Interviewer: How does a binder grip a site made of exposed strand backbone, polar side chains and acidic groups, all of which water already solvates well? That is the problem here, on a Ser-Thr-rich glycosyl-phosphatidyl-inositol-anchored membrane family-domain-containing protein from Agaricales.

The target sequence is: MKFFATLLASSFTVATVAAQFGSALVINTPARLVEGQSALLTWSGGVAPYELSVQAGNAPGKTLEDLGKQDGTSFTWQVDIAAGTSVEFEVVDSAGSVAQSAAVTIQ

The starting nanobody is: DVQLQESGGGSVQAGGSLTLSCTASGLGDNYSSTGWYRQAPGKERELIATIRSNGYTRYKDSVQGRFIITRDNTGDNTKSTVTLQMNRLKPEDTAVYYCNTVGSDTVDMTWGQGTRVTVSS

A model of the two together, with the target as the first chain:
């Protein structure tokens, strides 16, 4: 009993704490989005791979586009959502951390 | 550098159909998406359909339900073919059609010569 309890607590706690103290996940807000142009989306921190999406800026939790799995920290988005739409970007890392950009209205 | 070639344009009566093709090379495994654009005389180039590497598609309202974008991701990975099936064509669809393919870490867009579509009433 003592051997199992000590081993599980030590191993699990150390691994979990180390993962939680990695670099903070941050996604940058694009300065300008124009329908029909491309925009470079960038983020930093967290644990690769990531899941990237376009969310409605005025409806929290509503995904407009699933941009899929990302192994790197950048993605070029051809802006195919209509001008006038408010959007924000969400990135989720493999450890379950979530970051969102500020909302941007597509021009 | 990405090399783009559009083809399949021509003249057709209203209600007819055409299939456009876009062949792109030079991206290797860095493919992100392909967009189909069109430019009517005196108008700005507009994005009308998009397909992404994960197969997701989106259409401008003016073509939704009439146009179908597909990507052939089989065969030689140094070339990619994206098609635009255009159905129930209208005179307002008359334009030069362009494709543009981008990689995941660049914003530069390279334009081809385009392919002309003329729809007669």
């Amino acid at each position: 009993m003592k051997f199992f309890a000590t081993l599980l607590a030590s191993s699990f706690t150390v691994a979990t704490v180390a993962a939680q103290f990695g670099s903070a996940l941050v996604i940058n807000t694009p300065a300008r989005l124009v329908e029909g142009q491309s925009a470079l989306l960038t983020w930093s921190g967290g644990v690769a791979p990531y899941e990237l999406s376009v969310q409605a800026g005025n409806a929290p939790g509503k995904t407009l586009e699933d941009l899929g799995k990302q192994d790197g920290t950048s993605f070029t988005w051809q802006v195919d959502i209509a001008a006038g739409t408010s959007v924000e970007f969400e990135v989720v890392d493999s450890a379950g951390s979530v970051a969102q950009s500020a909302a941007v209205t597509i021009q | 550098d990405v090399q783009l070639q559009e083809s399949g344009g021509g003249s057709v009566q209203a209600g007819g159909s055409l299939t456009l093709s876009c062949t792109a090379s030079g991206l290797g495994d860095n493919y992100s998406s392909t967009g189909w654009y069109r430019q009517a005389p005196g108008k700005e180039r507009e994005l009308i359909a998009t397909i992404r590497s994960n197969g997701y598609t989106r259409y401008k309202d003016s073509v939704q339900g009439r146009f179908i974008i597909t990507r052939d991701n089989t065969g030689d990975n140094t070339k990619s073919t994206v098609t635009l099936q255009m159905n129930r064509l209208k005179p307002e669809d008359t334009a030069v059609y362009y494709c543009n393919t981008v990689g995941s870490d660049t914003v530069d867009m390279t334009w081809g010569q385009g392919t002309r579509v003329t729809v007669s009433s």

Designer: It must replace that water with well-placed partners. All the structures and outcomes here are computed predictions, with no experimental measurement behind them. Numbering runs sequentially along each chain, and each nanobody mutant is compared with the baseline, the best design so far.

Interviewer: What does S33N/N100Q do? Ser33 in CDR1 and the backbone of Asn100 in CDR3 both hydrogen-bond to target Gln78.

Designer: The modelled interaction is essentially unchanged, so the baseline stays. Gln100 keeps its bond, while Asn33 rests against target Phe75 instead. Gains and losses elsewhere may cancel.

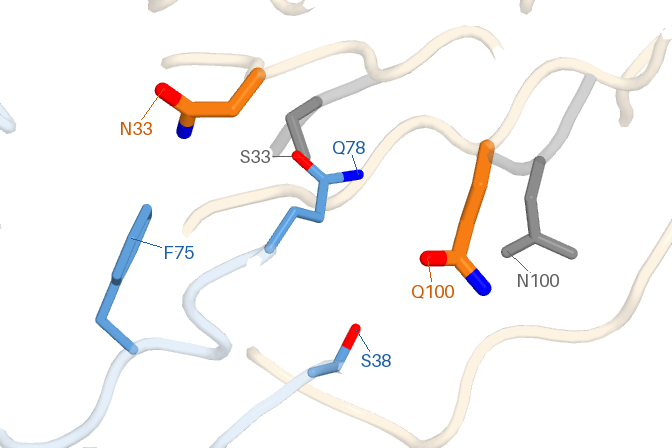
S33N/N100Q, with old side chains gray, new ones orange, and target Ser38, Phe75 and Gln78 blue. Here and below, any dashes link polar atoms that lie close in one sampled model; the discussion ignores those that don't recur across predictions.

Interviewer: And R58Y/D105N? Arg58 in CDR2 forms a salt bridge with target Glu65 and contacts Asp80 and Ile81; Asp105 in CDR3 only grazes the target.

Designer: The modelled interaction gets much weaker. Asn105 gains a hydrogen bond to target Ser74, but Tyr58 retains only the Asp80 contact. Removing a positive charge between two acids is the likely cost.

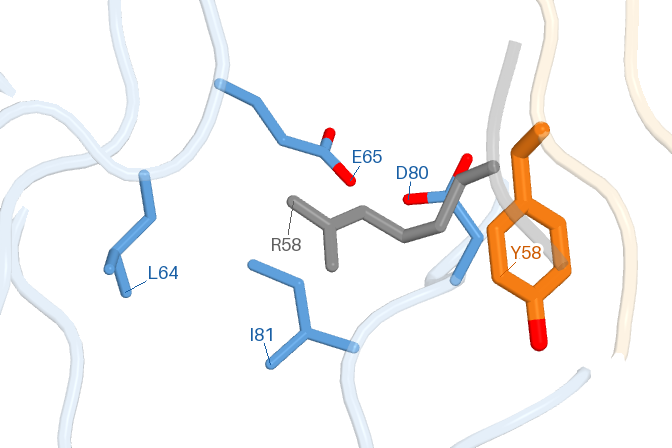
R58Y beside target Leu64, Glu65, Asp80 and Ile81.

Interviewer: What about G103L/V107T in CDR3? The Gly103 backbone bonds to target Thr76, and Val107 lies against target Ala39 and Leu40.

Designer: This pair strengthens the modelled interaction and becomes the baseline. Leu103 keeps its bond. Thr107, shaped much like valine, preserves the packing and adds a backbone bond to target Ser38. A closer fit along that strand may explain the gain, though neither mutation is isolated.

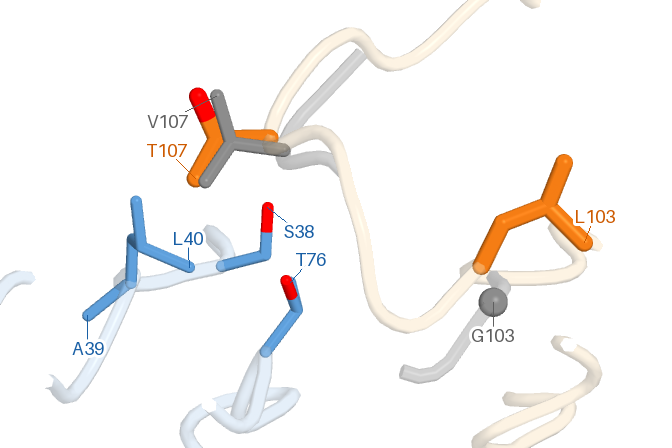
G103L/V107T with target Ser38, Ala39, Leu40 and Thr76.

Interviewer: In R58D/N100S, Arg58 starts out paired with target Glu65 and bonded to the Leu64 and Asp80 backbones, while binder Asn100 bonds to target Gln78. What follows?

Designer: A far weaker modelled interaction, with no reliable placement of the binder. Aspartate would plausibly repel the target's acids, though Ser100 may contribute.

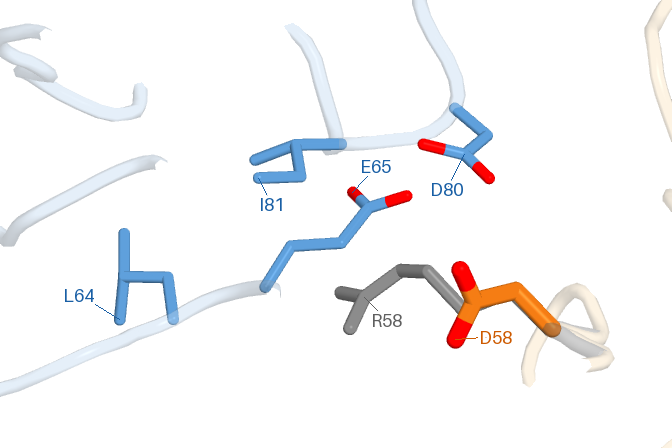
R58D laid onto the earlier pose, near target Leu64, Glu65, Asp80 and Ile81.

Interviewer: How does G35S/T106V fare? Gly35 in CDR1 and Thr106 in CDR3 use their backbones to bond to target Gln78 and Thr76, respectively.

Designer: The modelled interaction weakens sharply, and no dependable pose emerges. Binder position 35 may lack room for a side chain, or the threonine hydroxyl may matter.

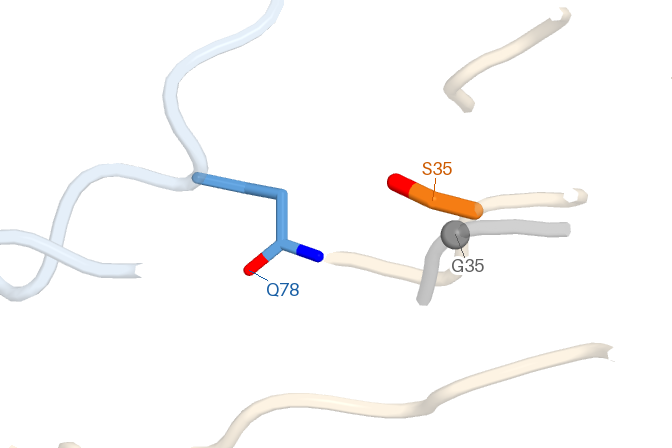
G35S near target Gln78.

Interviewer: And G35N/D105Y, changing that same glycine along with Asp105, which skims target Thr76?

Designer: Again the modelled interaction is much weaker and the pose uncertain. Both Gly35 replacements fit the crowding idea, but each comes with a second mutation.

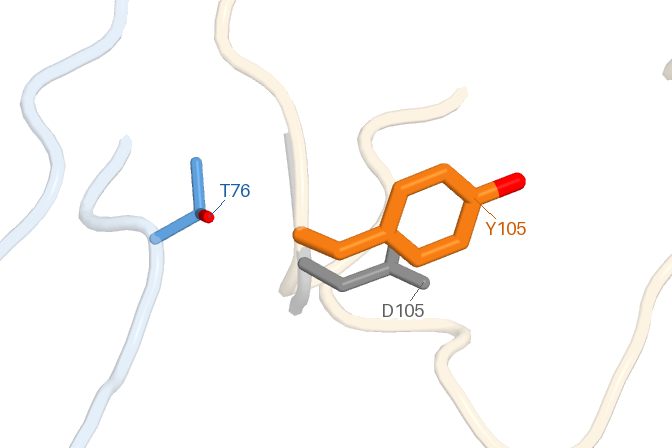
D105Y near target Thr76.

Interviewer: What of S32N? Ser32 in CDR1 hydrogen-bonds to the backbone of target Thr76.

Designer: The modelled interaction holds about level, and the mutation is set aside. Asn32 keeps the bond and reaches target Phe75, perhaps offset by binder Leu103 losing its backbone bond.

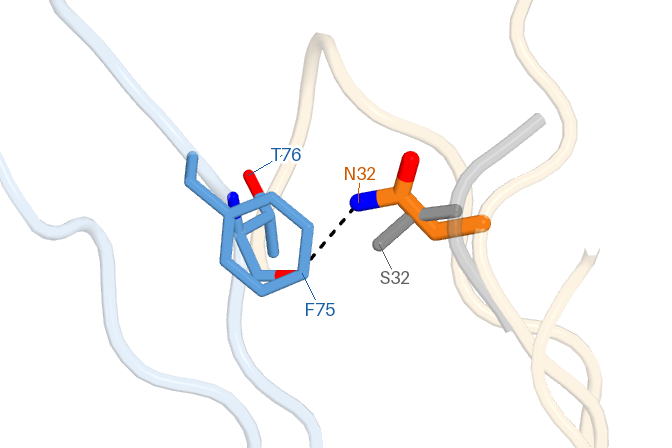
S32N with target Phe75 and Thr76.

Interviewer: S32D/Y56M alters that serine and Tyr56 in CDR2, which leans on target Asp66. What happens?

Designer: The modelled interaction becomes far weaker. Asp32 touches target Phe75 but loses the Thr76 bond, and Met56 hardly reaches target Asp66. Unlike serine and asparagine, charged aspartate has no side-chain hydrogen-bond donor, which may be part of the reason.

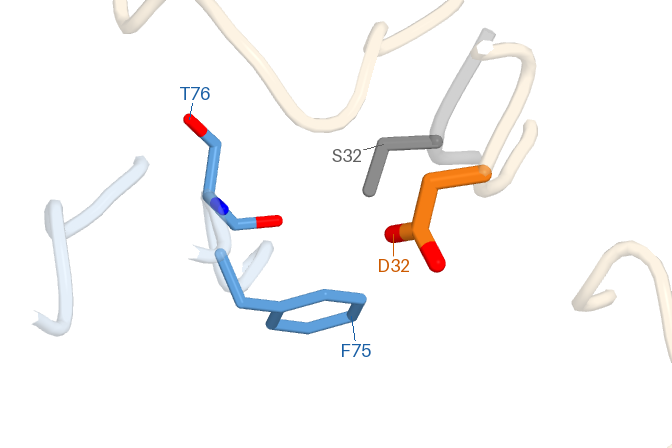
S32D with target Phe75 and Thr76.

Interviewer: And T50N/S104M? Thr50 in CDR2 sits against target Gln78 and Asp80, bonding to the latter; the Ser104 backbone in CDR3 bonds to target Thr76.

Designer: That weakens the modelled interaction. Asn50 bonds to both its neighbours, but Met104 trades its bond for contact with target Phe75, and binder Gly35 loses its own bond. An added hydrogen bond need not repay disturbances around it.

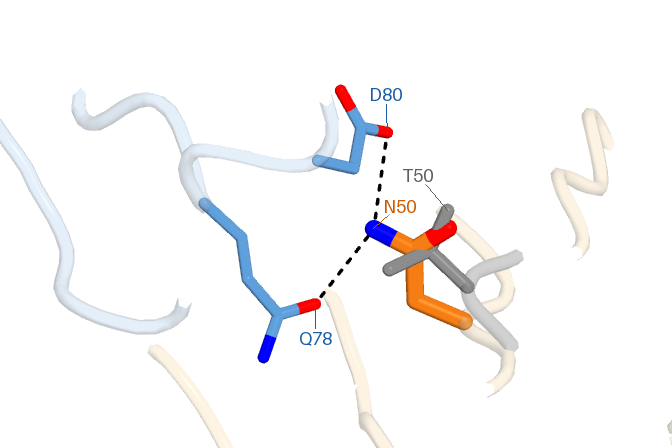
T50N with target Gln78 and Asp80.

Interviewer: What about S32N/T34S in CDR1? Ser32 holds the target Thr76 backbone, and Thr34 just brushes target Gln78.

Designer: The modelled interaction gets stronger, and both mutations carry forward. Asn32 bonds to and nestles against target Thr76, while binder Asn100 gains a side-chain bond to target Gln78. Since S32N alone changes little, Ser34 seems to matter, alone or in combination. It still scarcely meets the target, suggesting an indirect effect.

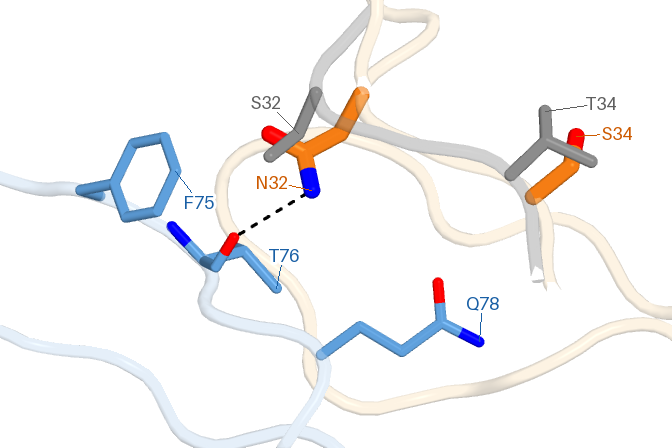
S32N/T34S with target Phe75, Thr76 and Gln78.

Interviewer: And S104Y/T106Q? Ser104 now only grazes target Thr76, to which the Thr106 backbone bonds.

Designer: The modelled interaction comes out weaker. Gln106 keeps the bond, Tyr104 finds little contact, and binder Asn32 loses its packing against target Thr76. The added bulk may unsettle the loops.

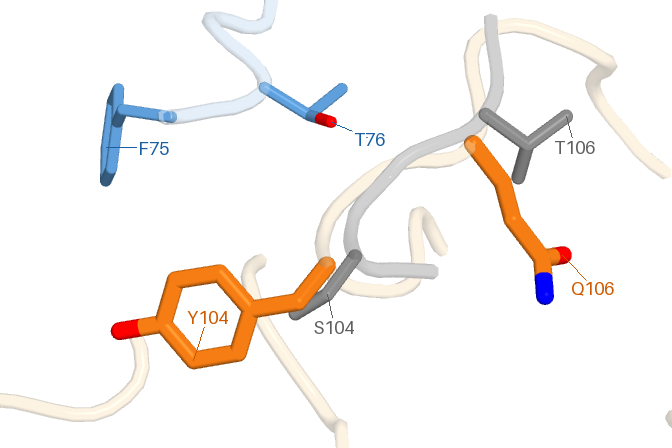
S104Y/T106Q near target Phe75 and Thr76.

Interviewer: What does N54D do? Asn54 in CDR2 has no lasting contact with the target.

Designer: It makes the modelled interaction stronger and joins the baseline. Asp54 has no steady partner either, so the contacts do not explain this.

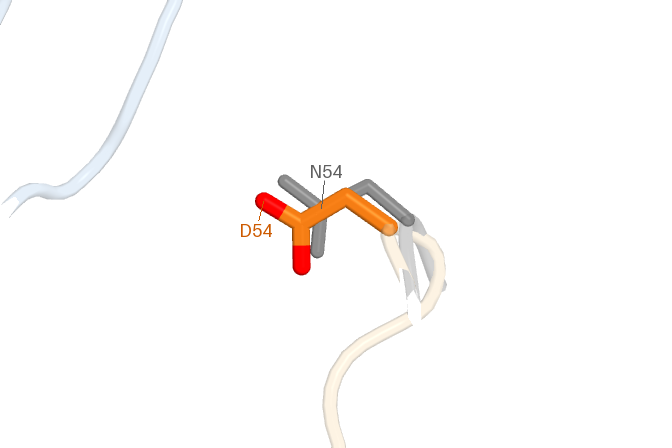
N54D, with no target residue close enough to draw.

Interviewer: How about R52W/T106S? Arg52 in CDR2 pairs with target Glu65, bonds to the Asp66 backbone and touches Leu67. Binder Thr106 has its backbone bond to target Thr76.

Designer: The modelled interaction is greatly weakened, leaving no trustworthy pose. Tryptophan cannot replace the salt bridge, a likely cause, although Ser106 could share responsibility.

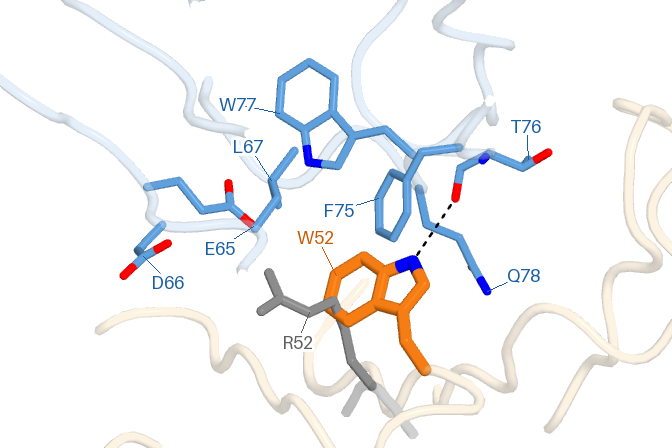
R52W with target residues including Glu65, Asp66 and Leu67.

Interviewer: And N100H alone, where Asn100 hydrogen-bonds to target Gln78?

Designer: A much weaker modelled interaction results. His100 still bonds to that glutamine and presses against it, but binder Tyr37, Asp105 and Thr107 each lose a hydrogen bond. The rigid ring probably disturbs the surrounding network.

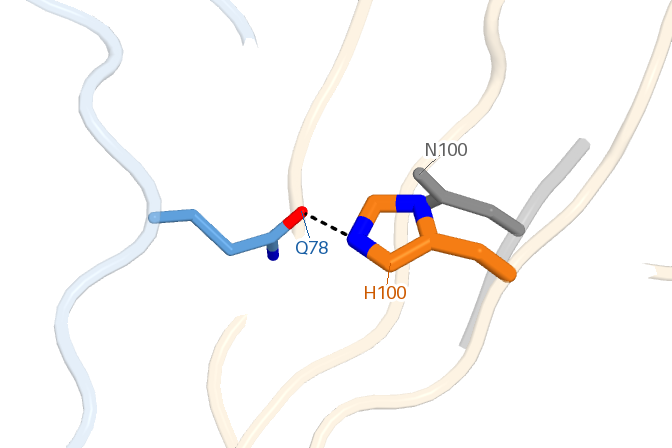
N100H beside target Gln78.

Interviewer: What about S33N/T50R? Ser33 bonds to target Gln78, and Thr50 to target Asp80.

Designer: The modelled interaction gets far weaker, with no convincing pose. S33N appears earlier in a neutral pair, so suspicion falls on Arg50, perhaps too long to fit despite the nearby acids.

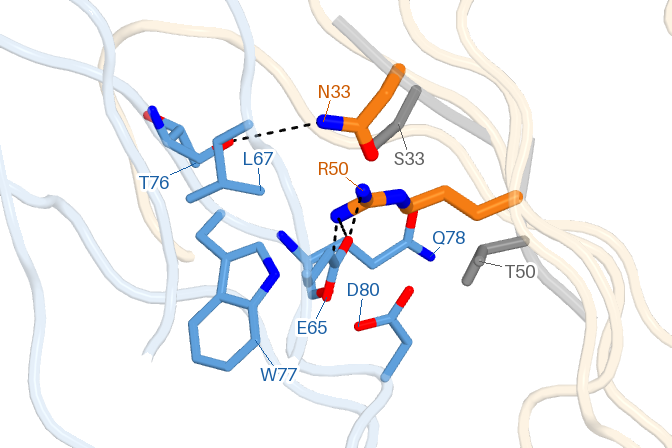
S33N/T50R with target residues including Glu65, Gln78 and Asp80.

Interviewer: And D105E? Asp105 now bonds to target Ser74 and, through its backbone, to target Thr76.

Designer: There is no appreciable change in the modelled interaction, so Asp105 stays. Glu105 makes the same bonds, suggesting room for the extra length.

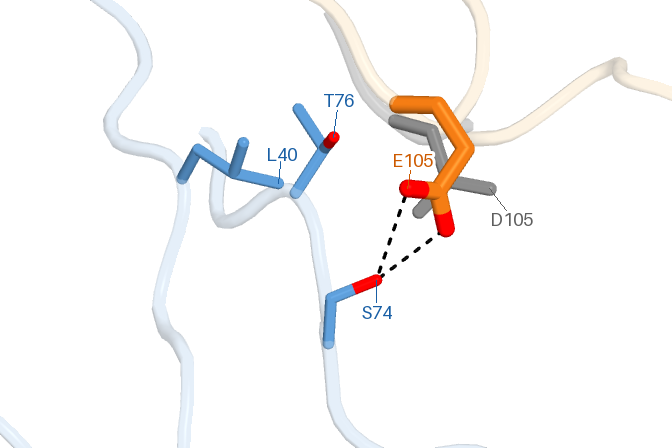
D105E with target Leu40, Ser74 and Thr76.

Interviewer: What does T50Y do to the threonine's packing against target Gln78 and Asp80, and its bond to the latter?

Designer: The modelled interaction weakens considerably. Tyr50 touches both but loses the bond, and binder Arg58 lets go of the target Asp80 backbone. All three replacements are larger than threonine, which points to limited space.

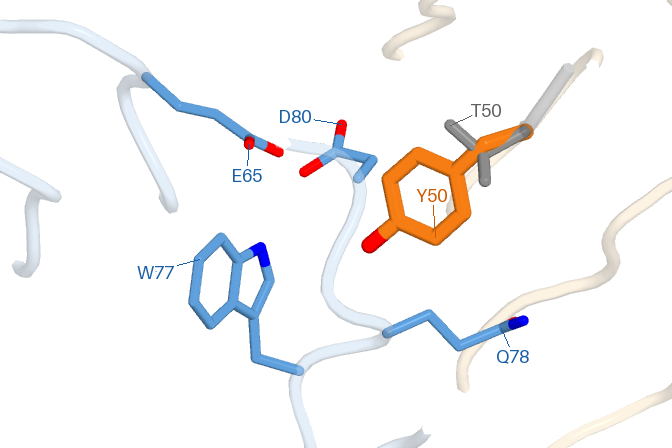
T50Y with target Glu65, Trp77, Gln78 and Asp80.

Interviewer: And N100D/S104H? Asn100 bonds to target Gln78, while Ser104 lightly touches target Thr76.

Designer: The modelled interaction is far weaker, and the binder's position is unresolved. Asp100 may put an unpartnered charge in the interface, though His104 cannot be excluded.

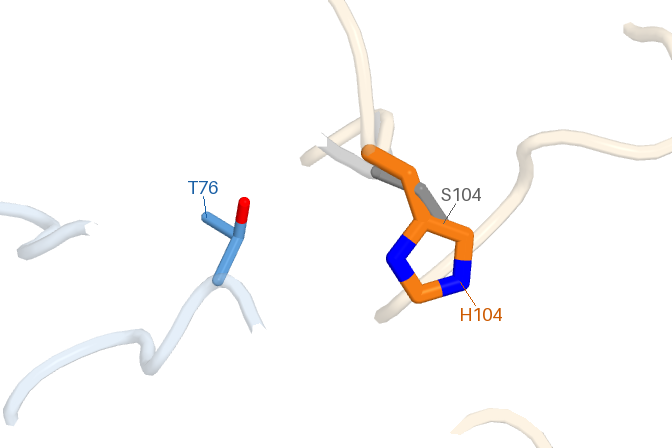
S104H laid onto the earlier pose, near target Thr76.

Interviewer: Which design is best overall?

Designer: The one carrying S32N/T34S/N54D/G103L/V107T. Its modelled interaction is far stronger than at the start, and its interface is confidently predicted.

Its sequence is: DVQLQESGGGSVQAGGSLTLSCTASGLGDNYNSSGWYRQAPGKERELIATIRSDGYTRYKDSVQGRFIITRDNTGDNTKSTVTLQMNRLKPEDTAVYYCNTVLSDTTDMTWGQGTRVTVSS

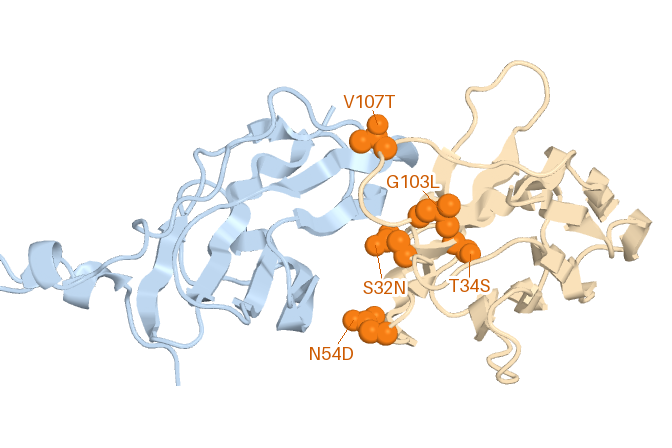
The final complex, with the target pale blue, the binder pale orange and the mutated side chains as orange spheres.

Interviewer: So what does this target want from a binder?

Designer: The predictions favor binder arginines at 52 and 58, facing the acidic patch around target Glu65 and Asp80, with a compact threonine at 50. Around target Gln78 they favor a polar network from binder Ser33, Tyr37 and Asn100; only mutants with a neutral amide at 100 hold their ground.

Along the target strands bearing Thr76 and Ser38, they favor backbone hydrogen bonds from binder residues 105 to 107, with either acid at 105, and a side-chain donor at 32. Binder Leu103 with Thr107, and Asn32 with Ser34, are favored as pairs, and Asp54 helps for no evident reason.

The predictions argue against removing either arginine, enlarging Thr50, or putting a ring or charge at 100. More tentatively, because those mutations come in pairs, they also discourage a side chain at 35, an acid at 32 and bulk at 104.